# Fitting a nanobody to a predicted ester cyclase

How does a binder cover greasy side chains when charged groups and exposed backbone lie among them? Burying hydrocarbon is generally favorable, but a polar group that loses its water needs a new partner. That is the problem posed by this site, a patch of helices and loops on a predicted ester cyclase from Actinomycetes.

Target sequence: MSNKTVARRILDEGFSQGNADVLDEVMSEDFVNHNAPPGMDTSREGVKSVILIERQGFPDLKVNIINEFEDGEYVIQHVELTGTHKGVVFGAEPTGRTISWNEIHIARVRDGRVSDHWACNDLHVLMMQLGKMAPPDTSAFRRAPAAS

Starting binder, a 125-residue nanobody: EVQLVESGGGVVQPGRSLRLSCAASGFDIEYLSMHWVRQAPGKGLEWIGNIQVLGKKNYNPSLKSLVTISRDDSTNTLYLQMNSLRAEDTAIYYCARNADYGVPPEDWLKALDYWGKGTLVTVSS

Computed backbone of the complex, before any changes:
């Protein structure tokens, strides 16, 4: 089983299908989530908690791979998450909106199991869609539209 | 409607034990972080501890030997067991929830979005 296939099972079986127990198969016992929220368990149990919380908030949660790369032991997954906001999550009462946001995940795969995980999540886009955050003030970074 | 209703408070002698209950409705406590907080007369809020998704528990270090938090997901009920009660444990005890798993521990008290009305515990000889 390729390193990409191992890393994909977390997204497909875990997050998109809600099978949190898959992490016992595809993550090592000493797995560390290096971007775990403060106070959350950094082990594979912490990732199981994230799956349960997010699927309760978005019962139709789907993770779609946009780009995927492999270099040695590392798999990088650029993904889009979609779901309908039907449960309390991220501090927001259900809005009923269909939402979409992006994440970048880096998994280190050793001996056929994920041993380490890093992530960068587009939380501002997510929070705006949930009504928890105003759009950022980007006036300092805006440029005139290109001549068409 | 989200509701949290504490019960089990009352007058108790020093050295005794007491179990508080918090009945939750409008959400499933299994998927959120549930907290106990107390306020002694004339004092500020004191965080007691929590139970997170999948059952991990965290306690205020000064209270850790005195308290145990548990929950029953089938009845949607949170519990606080308190042992060897002292006069300084006299307080109003609140249950509260946190629906944002990204909140760091130092900010948990500030992040509690729904609170019960509290139950009074009086430790008096």
């Amino acid at each position: 089983m390729s390193n990409k296939t191992v890393a994909r099972r977390i997204l497909d079986e875990g997050f998109s299908q809600g099978n949190a127990d898959v992490l016992d198969e595809v993550m090592s016992e000493d797995f560390v989530n290096h971007n775990a929220p403060p106070g959350m368990d950094t082990s594979r149990e912490g990732v199981k908690s994230v799956i349960l919380i997010e699927r309760q908030g978005f019962p139709d949660l789907k993770v779609n791979i946009i780009n995927e790369f492999e270099d040695g032991e590392y798999v990088i997954q650029h993904v889009e998450l979609t779901g309908t906001h039907k449960g309390v999550v991220f501090g927001a009462e259900p809005t009923g909106r269909t939402i979409s946001w992006n994440e970048i995940h880096i998994a280190r795969v050793r001996d056929g199991r994920v041993s380490d995980h890093w992530a960068c999540n587009d939380l501002h886009v997510l929070m705006m869609q949930l009504g928890k955050m105003a759009p950022p003030d980007t006036s300092a970074f805006r440029r005139a539209p290109a001549a068409s | 409607e989200v509701q949290l209703v504490e019960s089990g408070g009352g007058v108790v002698q020093p050295g005794r034990s007491l179990r508080l209950s918090c009945a939750a409705s409008g959400f499933d406590i299994e998927y959120l972080s549930m907290h106990w907080v107390r306020q002694a007369p004339g004092k500020g809020l004191e965080w007691i501890g929590n139970i997170q998704v999948l059952g991990k528990k965290n306690y205020n270090p000064s209270l850790k030997s005195l308290v145990t938090i548990s929950r029953d997901d089938s009845t949607n009920t949170l519990y606080l067991q308190m042992n060897s009660l002292r006069a300084e444990d006299t307080a109003i005890y609140y249950c509260a929830r946190n629906a944002d798993y990204g909140v760091p521990p130092e900010d948990w008290l500030k992040a509690l979005d729904y609170w019960g009305k509290g139950t009074l515990v009086t430790v008096s000889s």

Numbering runs sequentially along each chain and follows no antibody scheme. Structures and outcomes alike are computed, not measured, with each effect drawn from a comparison of predicted interfaces.

All three of the nanobody's binding loops, CDR1, CDR2 and CDR3, meet the target. Each design makes one substitution in the parent, meaning the best design so far.

## 1. D100→N

Does the D100→N variant retain, exceed or fall short of the parent's predicted binding?

Result: It falls short.

The binder's D100, in CDR3, rests against target F90. Asparagine has nearly the same shape without the charge, yet the variant has no reliable placement on the target. The charge may matter, and aspartate stays.

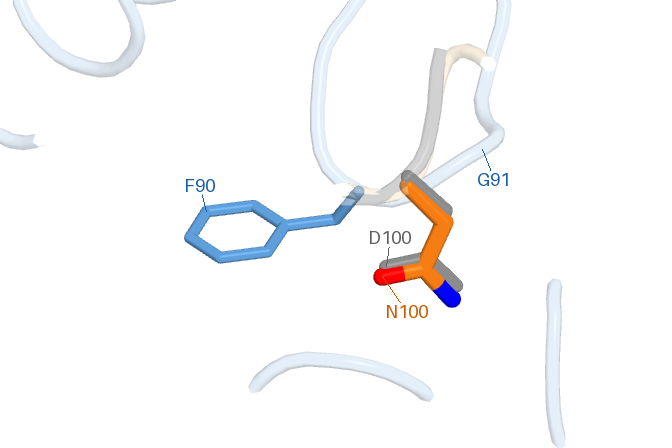
D100→N near target F90 and G91, with the old side chain in gray, the new one in orange and target residues in blue. Here and below, any dashes link polar atoms that lie close in one sampled model; only those that persist from model to model count as bonds in the text.

## 2. D100→Q

What does D100→Q do to the modelled strength of the complex?

Result: It weakens it.

Glutamine puts a longer neutral side chain at the position beside target F90, and again the binding arrangement is uncertain. Neither amide appears able to stand in for the carboxylate, so the parent is unchanged.

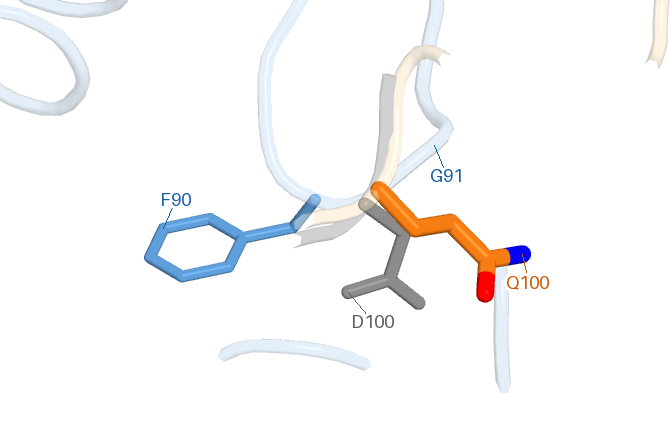
D100→Q beside target F90 and G91.

## 3. G55→D

After G55→D, how well is this nanobody expected to bind?

Result: Probably far better than before.

Neither glycine nor aspartate at this CDR2 position makes a lasting contact with the target, so contacts do not explain the gain. Replacing flexible glycine might steady the loop. D55 is carried forward into the new parent.

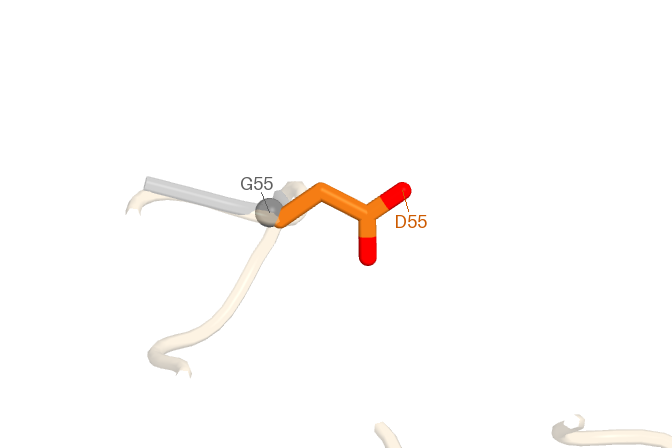
G55→D, with no target residue near enough to draw.

## 4. L32→I

Does L32→I reduce the binder's predicted affinity?

Result: Yes, it reduces it greatly.

L32, in CDR1, lies against target V88. Isoleucine is the same size but branches closer to the backbone, and with it no convincing complex emerges. This position seems to depend on shape as well as greasiness. Leucine stays.

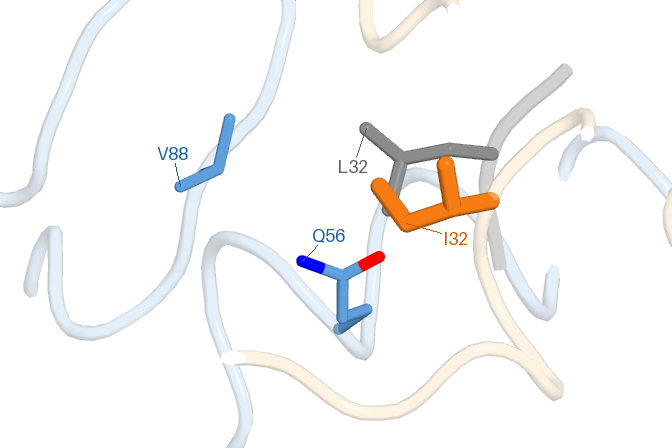
L32→I with target Q56 and V88.

## 5. Q52→G

Does Q52→G make this a better binder in the prediction?

Result: No, a far worse one.

The binder's Q52, in CDR2, hydrogen-bonds to the backbone of target G39 in the starting design but only grazes it in the current parent. Even so, removing the side chain leaves the nanobody's placement in doubt, perhaps because glycine loosens the loop. The substitution is dropped.

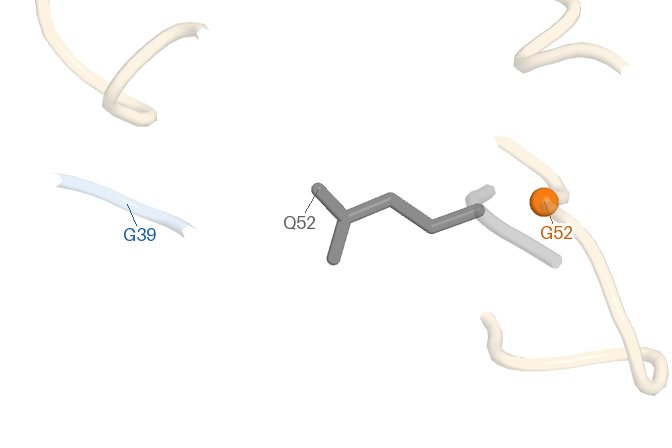
Q52→G next to target G39.

## 6. Y101→W

Which is predicted to bind more tightly, the Y101→W variant or the parent?

Result: The parent.

Y101, in CDR3, nestles among target P37, M40, V50, I53, E54 and F90, and hydrogen-bonds to E54. Tryptophan loses that bond and the contacts with M40 and I53. Target F90 also loses its backbone hydrogen bond with binder A99 and its packing with D100. Tyrosine, a ring with a polar tip, appears better matched to this pocket and is kept.

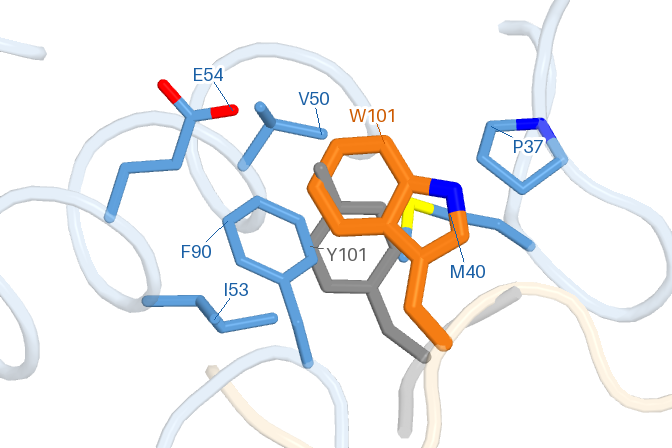
Y101→W among target P37, M40, V50, I53, E54 and F90.

## 7. D107→Y

Does the D107→Y variant match, exceed or fall short of the parent's computed binding?

Result: It roughly matches it.

This CDR3 position has no persistent contact with the target as either aspartate or tyrosine, which may be why such a large chemical change matters so little. The parent keeps D107.

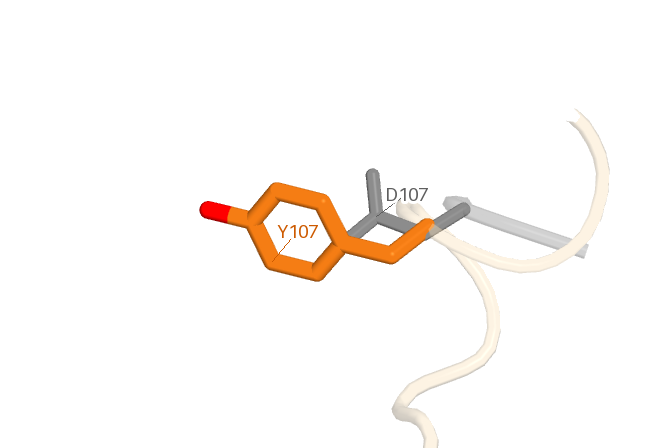
D107→Y, with no target residue within drawing range.

## 8. D100→S

What does D100→S do to the predicted strength of the complex?

Result: It weakens it.

Serine trades aspartate's packing against target F90 for a hydrogen bond to the backbone of target G91. Binder V103 also gains a backbone hydrogen bond with target P38. The new bonds apparently do not make up for aspartate's packing or charge, and D100 stays.

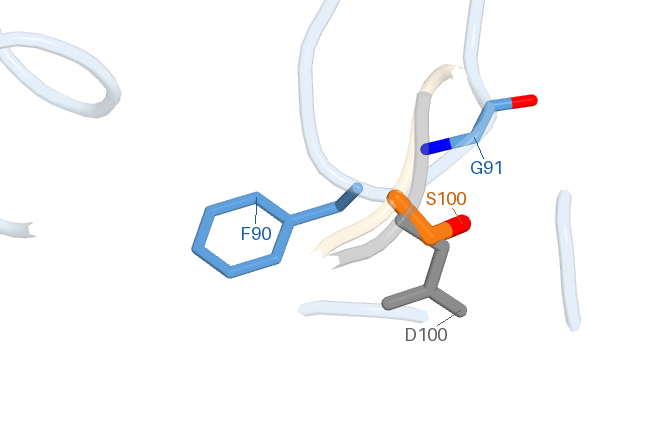
D100→S alongside target F90 and G91.

## 9. Q52→F

After Q52→F, how well is the nanobody predicted to bind?

Result: Probably better than before.

Where glutamine only brushes target G39, phenylalanine settles against target M40 and I53, hydrophobic side chains that suit an aromatic ring. A salt bridge also appears between binder K56 and target D41, and both changes may contribute. F52 joins D55 in the new parent.

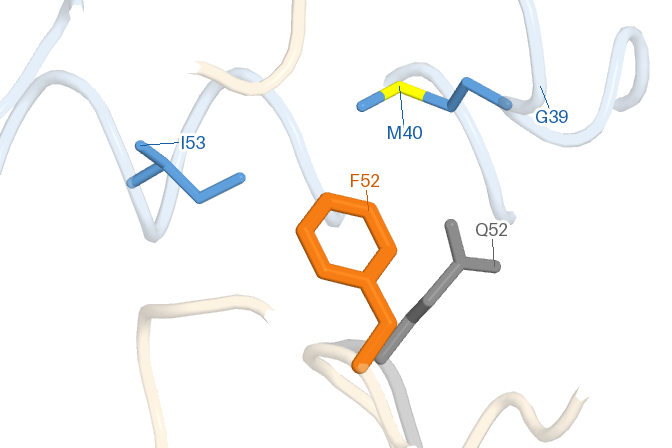
Q52→F with target G39, M40 and I53.

## 10. L54→E

Does L54→E lower the modelled affinity for the target?

Result: Yes, sharply.

L54, in CDR2, leans on target K48 and L52. Glutamate might seem a natural partner for the lysine, but the variant yields no trustworthy arrangement. Leucine probably covers the hydrocarbon parts of these side chains, where a charge would be costly to bury. The parent keeps L54.

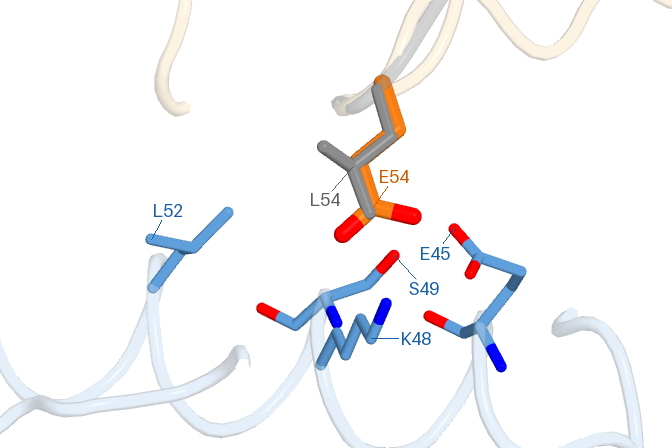
L54→E laid onto the parent's pose, near target E45, K48, S49 and L52.

## 11. V103→W

Is V103→W expected to make this a better binder?

Result: No, a worse one.

V103, in CDR3, skims target P38, and tryptophan makes only glancing contact with P38 and G39. Meanwhile, binder A99 loses its backbone hydrogen bond with target F90, and binder Y101 and P104 lose their packing against target V50 and P38, respectively. The bulk seems to disturb the loop, so valine stays.

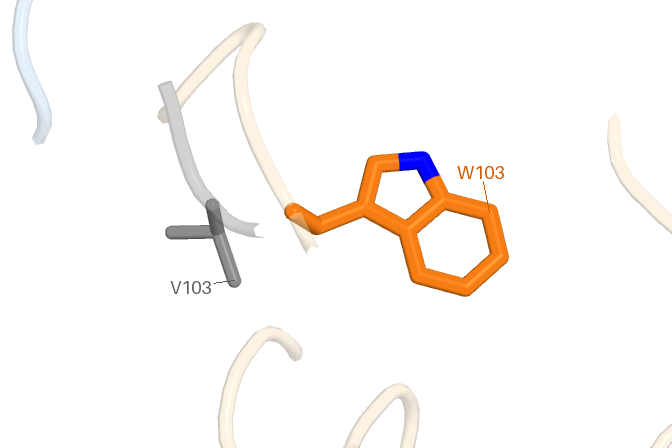
V103→W, with no target residue close enough to appear.

## 12. G102→P

Between the G102→P variant and the parent, which has the tighter predicted binding?

Result: The parent, by a wide margin.

G102, in CDR3, lightly touches target P37 and P38. With proline, the nanobody cannot be placed with confidence. Proline restricts backbone angles and removes a backbone NH, either of which could upset the loop beside Y101. It is not carried forward.

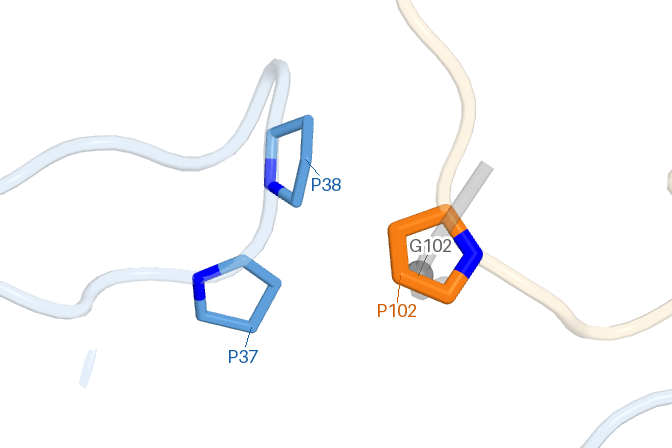
G102→P laid onto the parent's pose, beside target P37 and P38.

## 13. Y101→W with F52 present

Does Y101→W retain, exceed or fall short of the predicted binding of the parent that now carries F52?

Result: It falls far short.

This time tryptophan keeps contact with target P37, M40, V50, I53 and F90, but it again loses E54. Binder A99 and D100 also lose their hold on target F90 again. These recurring losses suggest that hydrophobic contact alone cannot replace tyrosine's hydrogen bond and fit. Y101 stays.

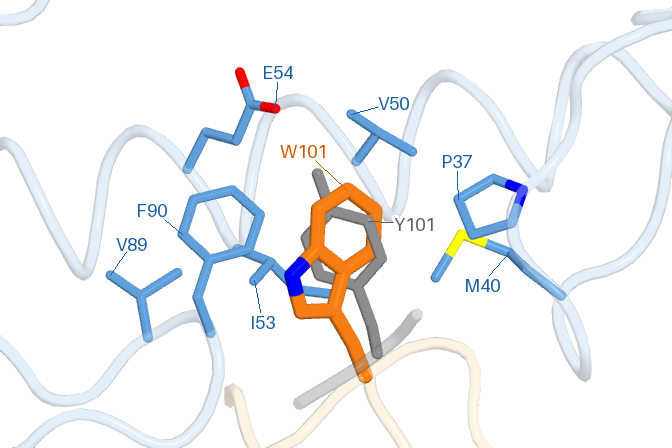
Y101→W among target P37, M40, V50, I53, E54, V89 and F90.

## 14. F52→L

What does F52→L do to the computed strength of the complex?

Result: It weakens it greatly.

Leucine gives up the packing against target M40 and I53 and merely grazes G39, much as glutamine does. Being hydrophobic is apparently not enough here without the reach or flat face of the ring. Phenylalanine is kept.

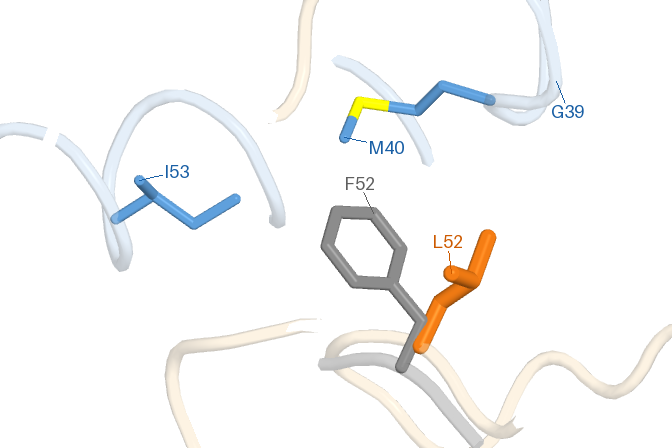
F52→L near target G39, M40 and I53.

## 15. G102→F

After G102→F, how well is this binder expected to hold the target?

Result: Probably better than before.

Glycine offers only faint contact with target P37 and P38. Phenylalanine presses against P37 and F90 and reaches the target's helical residues L123 and M127. Binder Y101 loses its packing against target E54 but keeps the hydrogen bond. Covering more hydrophobic surface, without proline's backbone constraint, plausibly explains the gain. F102 enters the parent.

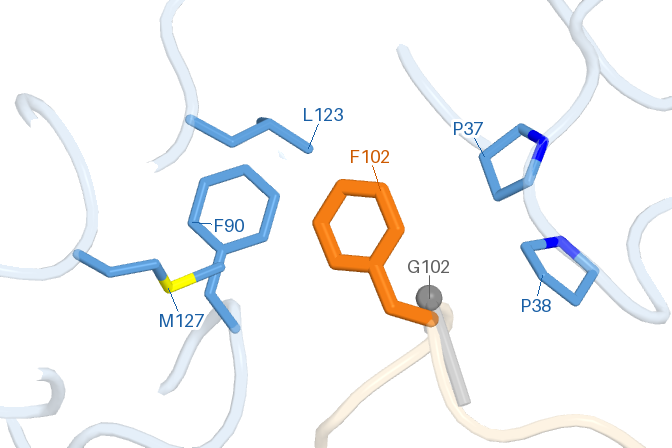
G102→F with target P37, P38, F90, L123 and M127.

## 16. D100→R

Does D100→R reduce the predicted affinity?

Result: Yes, by a large amount.

Arginine lies against target G91 instead of F90. Binder Y101 gains contact with target S49 but loses P37 and its hydrogen bond to E54, while binder F52 loses target M40. The longer, oppositely charged side chain seems to shift the wider interface. Aspartate stays.

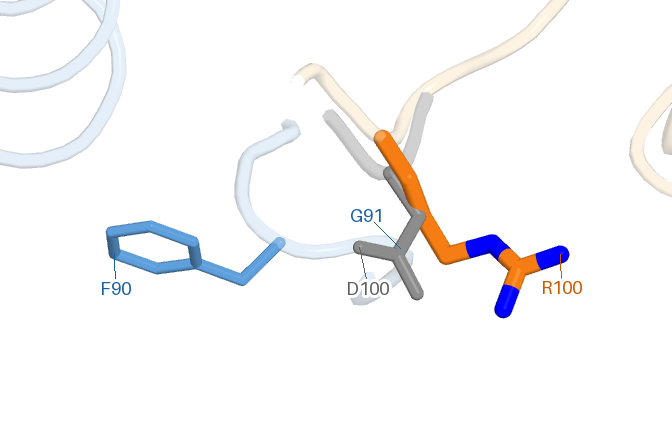
D100→R next to target F90 and G91.

## 17. V103→W with F102 present

With F102 next door, does V103→W make a better binder in the model?

Result: No, a worse one.

Valine's light touch on target P38 again becomes a light touch on P38 and G39. Binder Y101 picks up target G39, but binder L32 loses target V88. The large ring again appears to unsettle other contacts while adding little, and the parent stands.

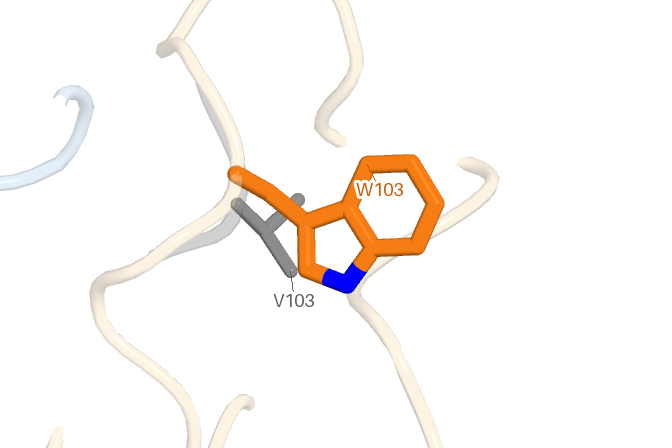
V103→W, with no target residue near enough to show.

## 18. Y31→F

Which is predicted to grip the target more tightly, the Y31→F variant or the parent?

Result: Neither; they look equivalent.

At this CDR1 position, both rings rest on target L52 and Q56. The tyrosine hydroxyl therefore seems to contribute little. With no clear gain, Y31 stays.

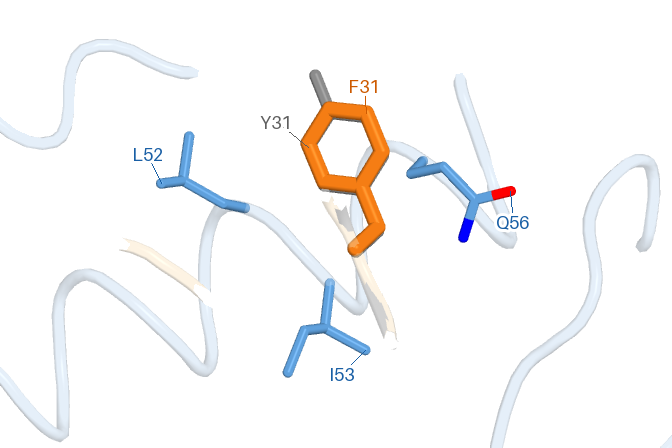
Y31→F beside target L52, I53 and Q56.

## What this target wants

The best design carries G55→D, Q52→F and G102→F. It is predicted to bind far better than the starting nanobody, and its interface is modelled with confidence.

Final sequence: EVQLVESGGGVVQPGRSLRLSCAASGFDIEYLSMHWVRQAPGKGLEWIGNIFVLDKKNYNPSLKSLVTISRDDSTNTLYLQMNSLRAEDTAIYYCARNADYFVPPEDWLKALDYWGKGTLVTVSS

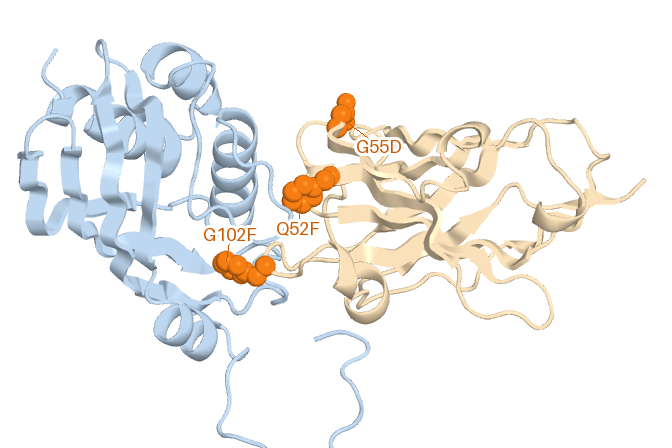
The whole final complex, with the target in pale blue, the binder in pale orange and side chains that differ from the start as orange spheres.

The predictions favor aromatic rings that reach the target's hydrophobic side chains. Binder F52 covers target M40 and I53, and binder F102 covers target P37, F90, L123 and M127. Position 101 favors tyrosine, which fills a greasy pocket while hydrogen-bonding to target E54. At position 31, tyrosine and phenylalanine serve about equally.

Around these rings, the models favor keeping leucine at 32 against target V88, leucine at 54 against target K48 and L52, and aspartate at 100 against target F90. Aspartate is also preferred over glycine at 55, for reasons the contacts do not reveal. Binder V53 and P104 add packing, A99 bonds to the backbone of target F90 and G91, and R97 forms a salt bridge with target E93, though none of these positions is varied here.

The changes predicted to hurt are tryptophan at 101 or 103, proline at 102, glycine or leucine at 52, isoleucine at 32, glutamate at 54 and every tested replacement of D100. Overall, the predictions reward added bulk where it lands on hydrophobic surface and leaves the hydrogen bonds to target E54 and F90 intact.